Side chains at the interface of a minibinder and a CHC2 zinc finger protein

The starting design was a minibinder of 63 residues with three helices, which lay against the strands and loops of a CHC2 zinc finger domain-containing protein from Phocaeicola. Nothing was tested at the bench: all structures and effects on binding were computed.

Target sequence: MTIDEIKSVSIYQWMQENNYGSGTKRGKNVFYNSPLRSESDPSFVVNTKDNLWHDFGSRDGGNLINLVEKLNPSWSEHQVLSYLENQIREKNLQFNEDYNARIKEEEEEKQQWLEGKCAEREEQLNQEAHCLLQGLHTPEGCSIQSEHLPFHDKCKEE

Starting binder sequence: SSEKDEIRRLARELKRRGLFPYYSDEQMVMQFIDDGDPDRRLSDAIDELRDLLAMDDRERRAQ

Computed backbone of the complex, before any changes:
């Protein structure tokens, strides 16, 4: 599995399958007694929409990989990842669909932004070419910089 | 809208405390105003925010 796939595994389900119980659900947040320290009152929060945890006592937070690292501070990154891959298979842990949907939306927004920048750059280059042909009659009316003319690099690679 | 204003106030205070460094101010507010659950009321979000702030207060006093 990739690191990104492991990060997408539901922390909420991981907590249940590792005997931390079902917690106390408040909207998208689930409250637990901290798995990182001994306490009688809840101070650990799992956000099920963003697939992140926060510990109010230790003031730490992160993804599922960070949680396992904190629980096992003597483990290497490879040991943490191998442990999680085995647990995901053994316990049939599922991906967090809200997190995956948000990640997919963010990638689509980045792609749309890049396509928009390419369209803006092409329009700018067309206008600058037009200014070169006509706008040299008014110095303030045309400001063409050479670094703008040869820039099809990122748009072409997609 | 007074409930939304209270949510903004409480969420921004919670974020100002440094507990949720991954969220922008707007993201911090929006997770409580619109979390995608049609059964969740704004008053429930306010209660949650107050409990989170009380939790942080308790942990700071214990230190």

The loop after the binder's first helix brought Leu19, Phe20, Tyr22 and Tyr23 to the target, around its Asp50, His54, Phe56 and Gly61. The binder's third helix laid Leu52 and Met55 across the target's Phe31 and Phe56, while charged residues along it paired with the target's Arg26, Arg37, Asp41 and Arg59. Each variant was made from the working design, meaning the best so far, and compared with it. All edits were in the binder.

The first variant changed glutamate 59 to glutamine and arginine 60 to phenylalanine, and it ranked worse. The binder's Glu59 had formed a salt bridge with the target's Arg37, while Arg60 had sat near the like charge of the target's Arg59. The variant could not be placed reliably on the target, so its contacts offered no explanation.

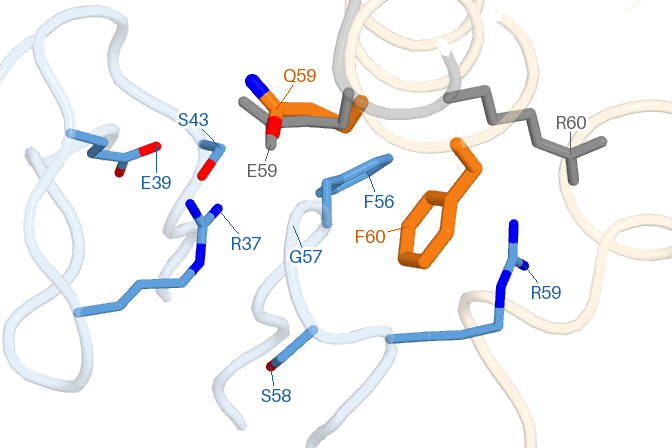
Glutamate 59 to glutamine and arginine 60 to phenylalanine near the target's Arg37, Glu39, Phe56 and Arg59, with old side chains gray, new ones orange and target residues blue. In every panel, a dashed line is a polar contact in that particular model; the text counts only contacts that most of the models share.

Four edits came together next: aspartate 5 to alanine, leucine 19 to serine, arginine 40 to phenylalanine and leucine 52 to methionine. Predicted affinity rose. Met52 kept the leucine's contacts with the target's Phe31 and Phe56 and also reached its Asn29 and Val45. Ser19 lost touch with the target's Arg59, Phe40 gave up a hydrogen bond to the backbone of its Arg26, and position 5 stayed away from the interface. Flexible methionine may have fitted the hydrophobic patch better, though its effect was not isolated. All four edits entered the working design.

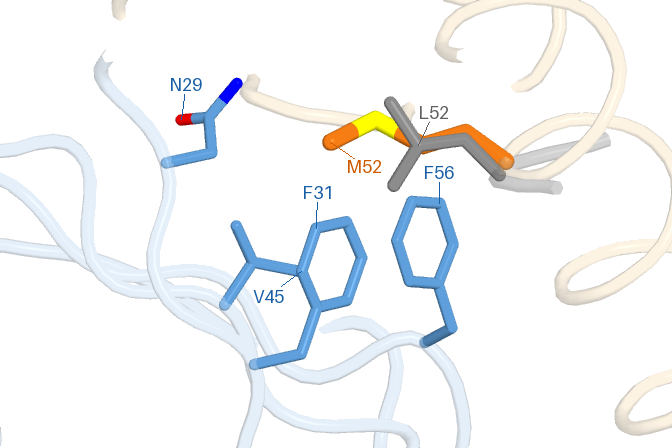
Leucine 52 to methionine, with the target's Asn29, Phe31, Val45 and Phe56.

With serine 19 to aspartate and methionine 55 to isoleucine, predicted binding was greatly improved. Asp19 added a hydrogen bond to the target's His54 and a salt bridge to its Arg59. Ile55 no longer reached the target's Pro42 but stayed against its Phe31, Ser43 and Phe56. A branched, less mobile side chain might settle on those rings at less cost, although either edit could have supplied the gain. Both were carried forward.

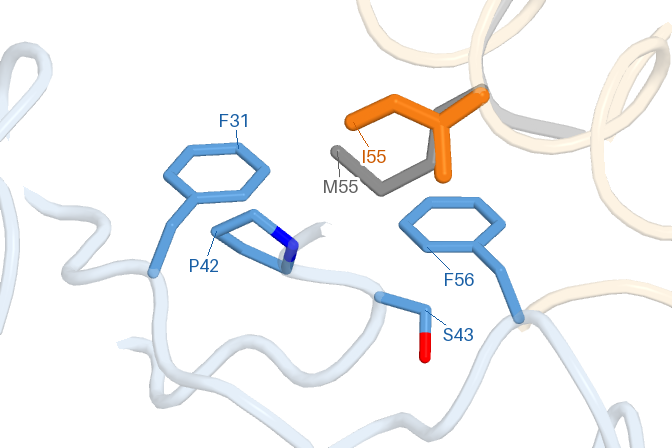
Methionine 55 to isoleucine, with the target's Phe31, Pro42, Ser43 and Phe56.

Shortening glutamine 31 to asparagine, in the second helix, was predicted to be helpful. The glutamine had only grazed the target's Asn29, Asn47 and Asp50, whereas the asparagine made a hydrogen bond to Asp50. The binder's Tyr22 also traded a bond to the backbone of the target's Gly61 for one to that of Trp53. The shorter side chain probably held its amide at a more useful distance, and Asn31 joined the working design.

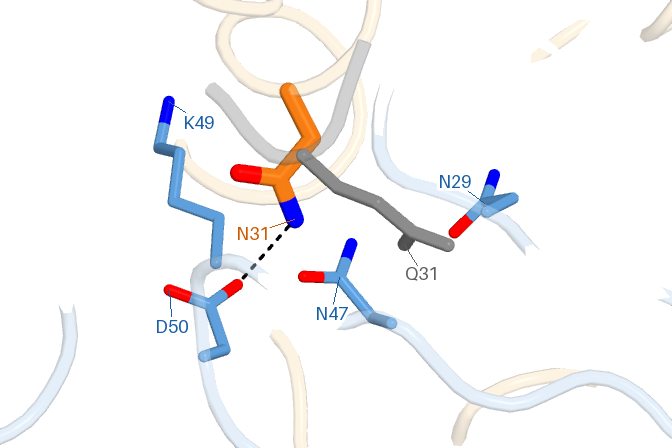
Glutamine 31 to asparagine, with the target's Asn29, Asn47, Lys49 and Asp50.

Changing aspartate 35 to alanine and aspartate 47 to alanine lowered predicted affinity. Asp35 had rested against the target's Gly27 and Lys28 and bonded to the backbone of Lys28, which alanine merely brushed. Asp47 had only a faint contact with the target's Arg26 to lose. The contacts pointed toward position 35, though removing negative charge near this basic stretch could have mattered at both positions.

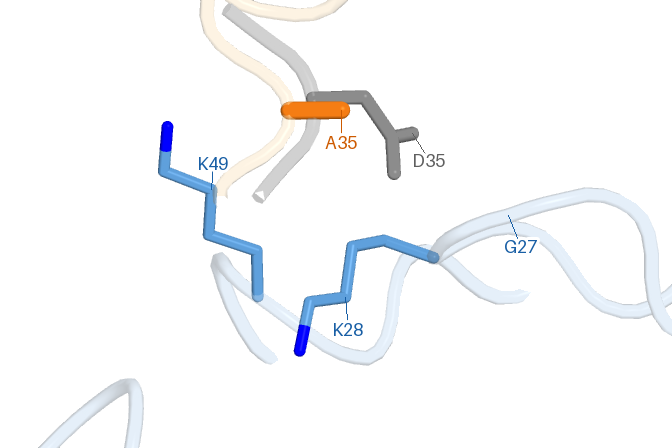
Aspartate 35 to alanine, with the target's Gly27, Lys28 and Lys49.

A variant with arginine 17 to phenylalanine and aspartate 37 to threonine ranked far worse. A backbone hydrogen bond between the binder's residue 17 and the target's Arg59 disappeared, and Thr37 left the target's Gly27 for a slight touch on Lys28. The binder's Asp19 also lost its hold on the target's His54 and Phe56, suggesting that the disturbance spread into the first loop.

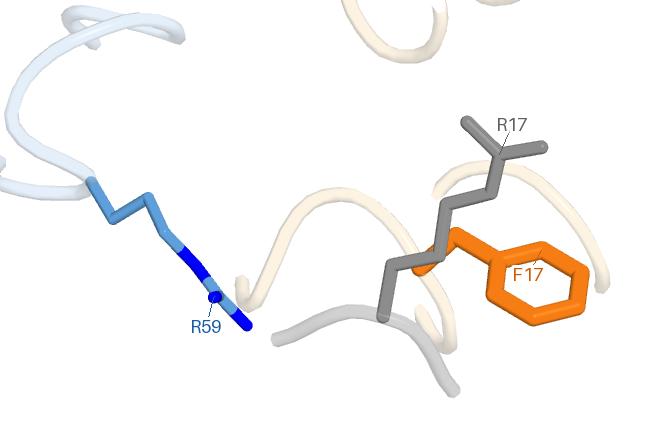
Arginine 17 to phenylalanine, with the target's Arg59.

Predicted binding was essentially unchanged by tyrosine 22 to histidine. The histidine kept the contacts with the target's Leu52 and Gly61 and the hydrogen bond to the backbone of Trp53, and now leaned on His54. A smaller polar ring apparently could do the same job. With no clear gain, the working design retained tyrosine.

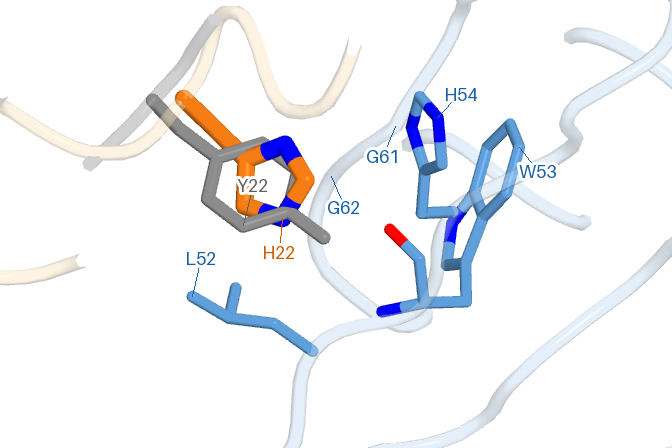
Tyrosine 22 to histidine, with the target's Leu52, Trp53, His54 and Gly61.

Arginine 17 to glutamate, together with tyrosine 23 to asparagine, was expected to reduce affinity sharply. Tyr23 had bonded to the target's Asp50 and lain against its Leu52, and residue 17 had made the backbone bond to its Arg59. Asparagine may have been too short to replace the tyrosine, but no dependable complex emerged to show which edit mattered.

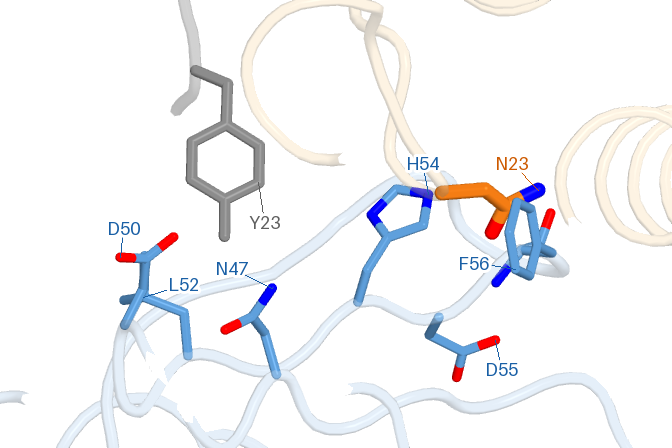
Tyrosine 23 to asparagine, laid onto the earlier design's pose, with the target's Asn47, Asp50 and Leu52.

The next variant combined leucine 14 to tyrosine, aspartate 19 to glutamate, tyrosine 22 to proline and aspartate 34 to tryptophan. It ranked far worse, and its position on the target was uncertain. Leu14 had hardly met the target, but Asp19, Tyr22 and Asp34 had made hydrogen bonds with the target's His54, Trp53 and Lys49, respectively. Proline restricts the backbone and might have distorted the first loop, although four simultaneous edits left the cause open.

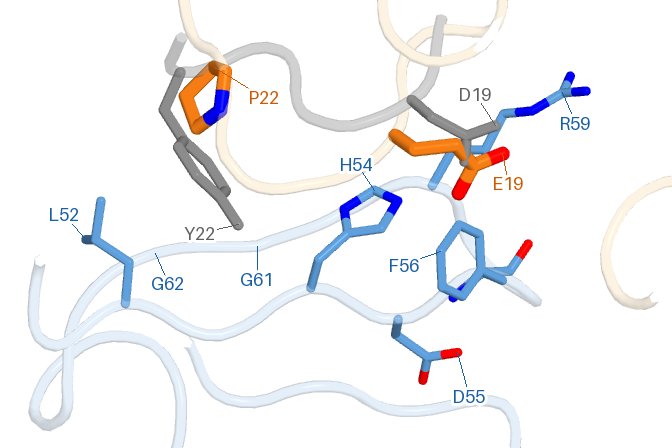
Aspartate 19 to glutamate and tyrosine 22 to proline, laid onto the earlier design's pose, with the target's Leu52, His54, Phe56 and Arg59.

Predicted affinity fell steeply with tyrosine 22 to glycine and glutamate 48 to valine. Gly22 made no lasting contact with the target. Val48 still lay against the target's Arg26 and Phe31 but could not reproduce the glutamate's hydrogen bond to Asn29. The binder's Asp19 and Phe20 lost contacts too, so removing the ring may have loosened the loop around it.

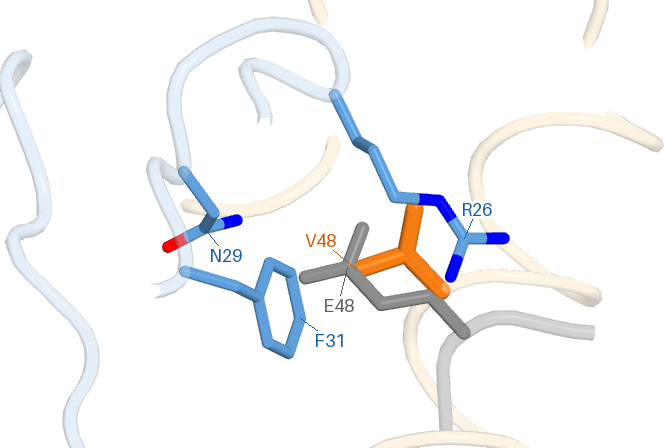
Glutamate 48 to valine, with the target's Arg26, Asn29 and Phe31.

On its own, aspartate 19 to alanine was predicted to be harmless. Alanine gave up the hydrogen bond to the target's His54 and the salt bridge to its Arg59, while the binder's Leu14 and Asp56 gained contact with the target's Phe56. Either these compensated or the polar bonds were worth little, as often happens where water competes for them. This hinted that Ile55 had supplied much of the earlier large gain. Asp19 stayed in the working design.

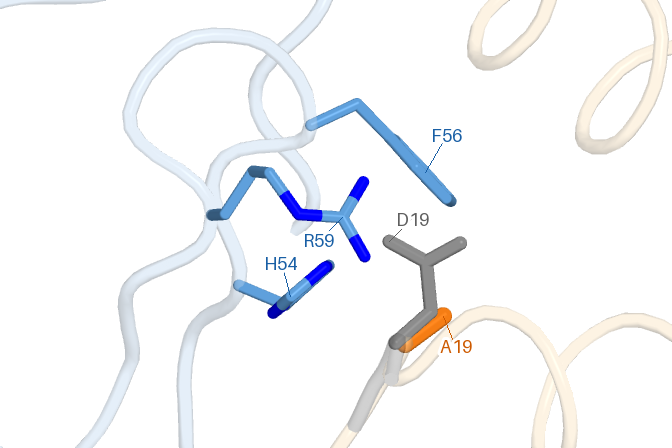
Aspartate 19 to alanine, with the target's His54, Phe56 and Arg59.

A set of four edits, tyrosine 23 to phenylalanine, methionine 52 to histidine, glutamate 59 to aspartate and arginine 60 to glutamate, greatly reduced predicted binding. Phenylalanine lacked the hydroxyl for bonding to the target's Asp50, and histidine brought polarity to a position facing its Phe31 and Phe56. Arg60, which by now bonded to the target's backbone at Phe56 and Gly57, had its charge reversed. Any of these might have hurt, and the modelled arrangement was too doubtful to tell them apart.

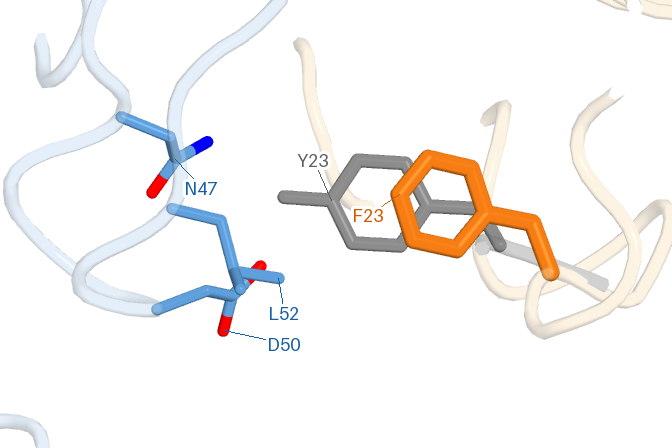
Tyrosine 23 to phenylalanine, laid onto the earlier design's pose, with the target's Asn47, Asp50 and Leu52.

Pairing tyrosine 23 to histidine with glutamate 48 to tyrosine was predicted to be very harmful. His23 preserved the bond to the target's Asp50 and the contact with its Leu52. Tyr48 lay against the target's Arg26, Asn29 and Phe31 but lost the hydrogen bond to Asn29, and the binder's Tyr22 slipped away from the target's Leu52 and Trp53. Losing an acid beside the arginine may have contributed, but these modest shifts did not fully explain so large a drop.

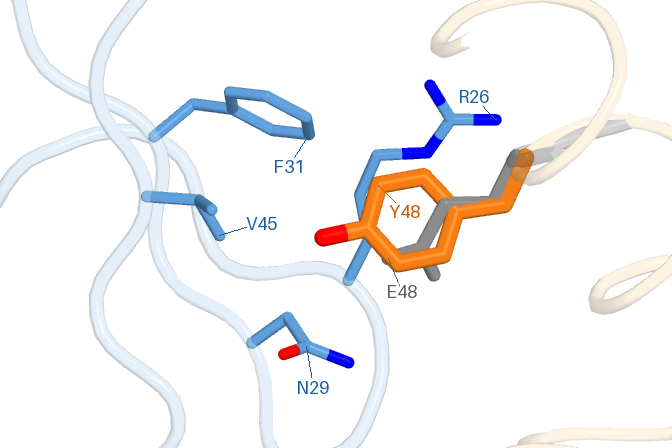
Glutamate 48 to tyrosine, with the target's Arg26, Asn29, Phe31 and Val45.

Glutamate 59 to serine ranked about level with the working design and was not adopted. Serine only skimmed the target's Phe56 and Gly57, losing the salt bridge to its Arg37 but also escaping the like charge of its Glu39. Attraction and repulsion may have roughly cancelled. The result suggested that losing this salt bridge had not, by itself, set back the first variant.

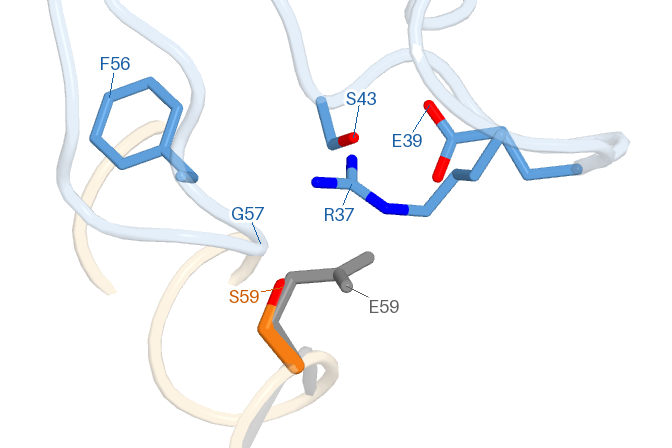
Glutamate 59 to serine, with the target's Arg37, Glu39, Phe56 and Gly57.

Predicted affinity fell when the sole edit was tyrosine 22 to aspartate. The aspartate found a hydrogen bond to the backbone of the target's Gly62 but abandoned its Leu52, Trp53 and Gly61, and the binder's Tyr23 let go of the target's Asp50. Since histidine had been tolerated, this position seemed to favor a ring that could lie on the surface and support its neighbor.

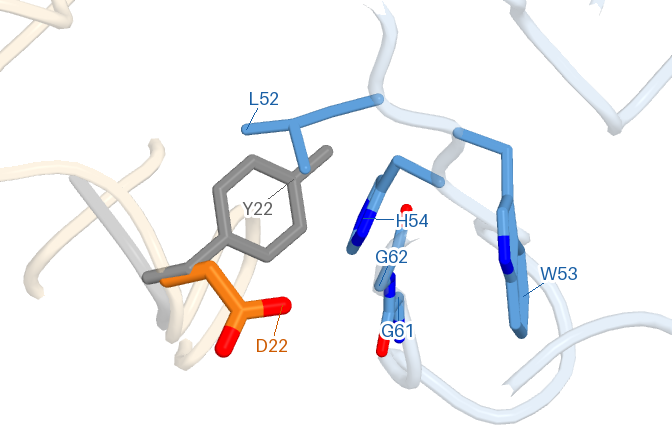
Tyrosine 22 to aspartate, with the target's Leu52, Trp53, Gly61 and Gly62.

Changing phenylalanine 20 to asparagine and tyrosine 23 to glycine produced a variant that ranked far worse. Phe20 had covered the target's Val45, His54 and Phe56, with a backbone hydrogen bond to His54, and Tyr23 had engaged its Asp50 and Leu52. Neither replacement kept a consistent contact. The loss of two rings probably removed much of the loop's buried surface, though their separate shares were unknown.

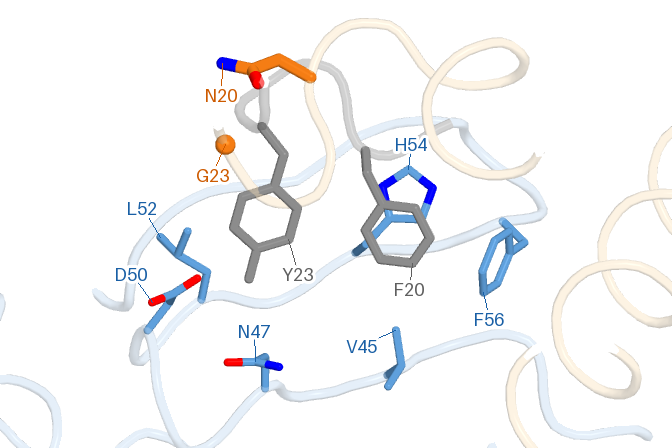
Phenylalanine 20 to asparagine and tyrosine 23 to glycine, with the target's Val45, Asp50, Leu52, His54 and Phe56.

Isoleucine 55 to leucine with arginine 60 to glutamate caused a large fall in predicted affinity. Leucine still met the target's Phe31 and Phe56 but missed its Ser43. Glu60 lost the hydrogen bonds to the target's backbone at Phe56 and Gly57, and formed no salt bridge with its Arg59. Arginine's hydrogen bonding may have outweighed the nearby like charge, or the branching at position 55 may have been decisive.

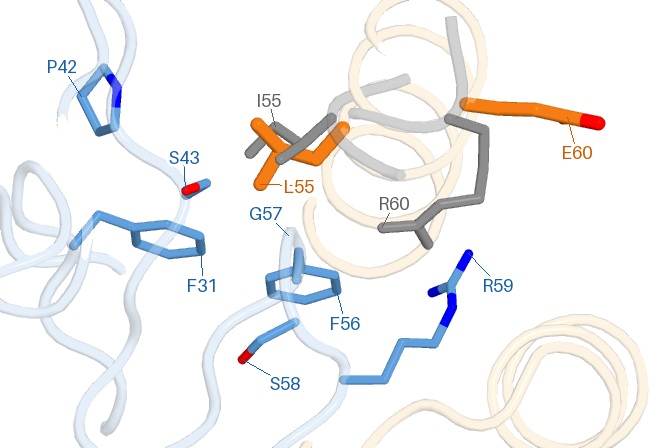
Isoleucine 55 to leucine and arginine 60 to glutamate, with the target's Phe31, Ser43, Phe56, Gly57 and Arg59.

Glycine 18 to glutamate and aspartate 37 to phenylalanine were together expected to reduce affinity greatly. Gly18 had lightly touched the target's Arg59, and the binder's Asp37 had rested on the target's Gly27. Glycine and aspartate often support tight turns, so the replacements may have strained the binder's loops. That remained conjecture, because the variant had no trustworthy placement.

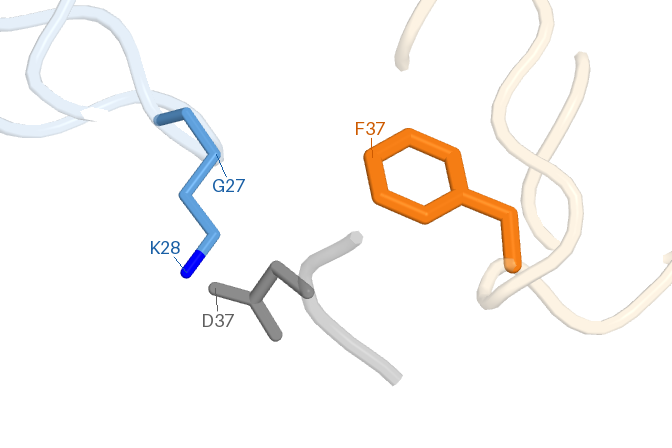
Aspartate 37 to phenylalanine, laid onto the earlier design's pose, with the target's Gly27 and Lys28.

The best design overall was therefore the one completed by glutamine 31 to asparagine. It differed from the start at Ala5, Asp19, Asn31, Phe40, Met52 and Ile55, with Phe40 now lying against the target's Arg26 and Gly27. It ranked far better than the start, and its interface was predicted with confidence.

Final binder sequence: SSEKAEIRRLARELKRRGDFPYYSDEQMVMNFIDDGDPDFRLSDAIDELRDMLAIDDRERRAQ

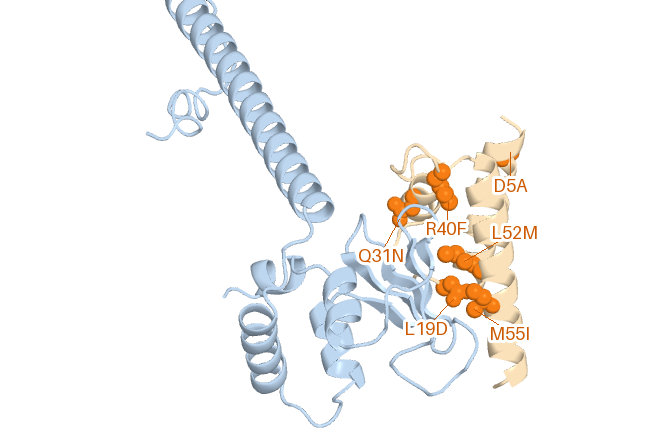
The final complex, with the target pale blue, the binder pale orange and the side chains that differ from the start as orange spheres.

The predictions favored hydrophobic cover for the target's Phe31 and Phe56, supplied by the binder's Met52, Ile55 and Phe20. Beside that patch, they favored a ring at binder position 22, either tyrosine or histidine, and asparagine at 31 to bond with the target's Asp50. Tyr23 shared that partner and appeared worth keeping, as did the binder's Asp35, Asp37 and Glu48 facing the target from Arg26 to Asn29, and its Arg17, Gly18 and Arg60 near the target's Arg59. The evidence for these, as for the hydrophobic trio, came from combined edits and was less direct.

The salt bridges from binder positions 19 and 59 were each dispensable in the predictions, with a small side chain serving about as well. The changes to avoid were stripping rings from the first loop, placing aspartate at 22 and, more tentatively, replacing Glu48 with an uncharged residue or reversing the charge at 60.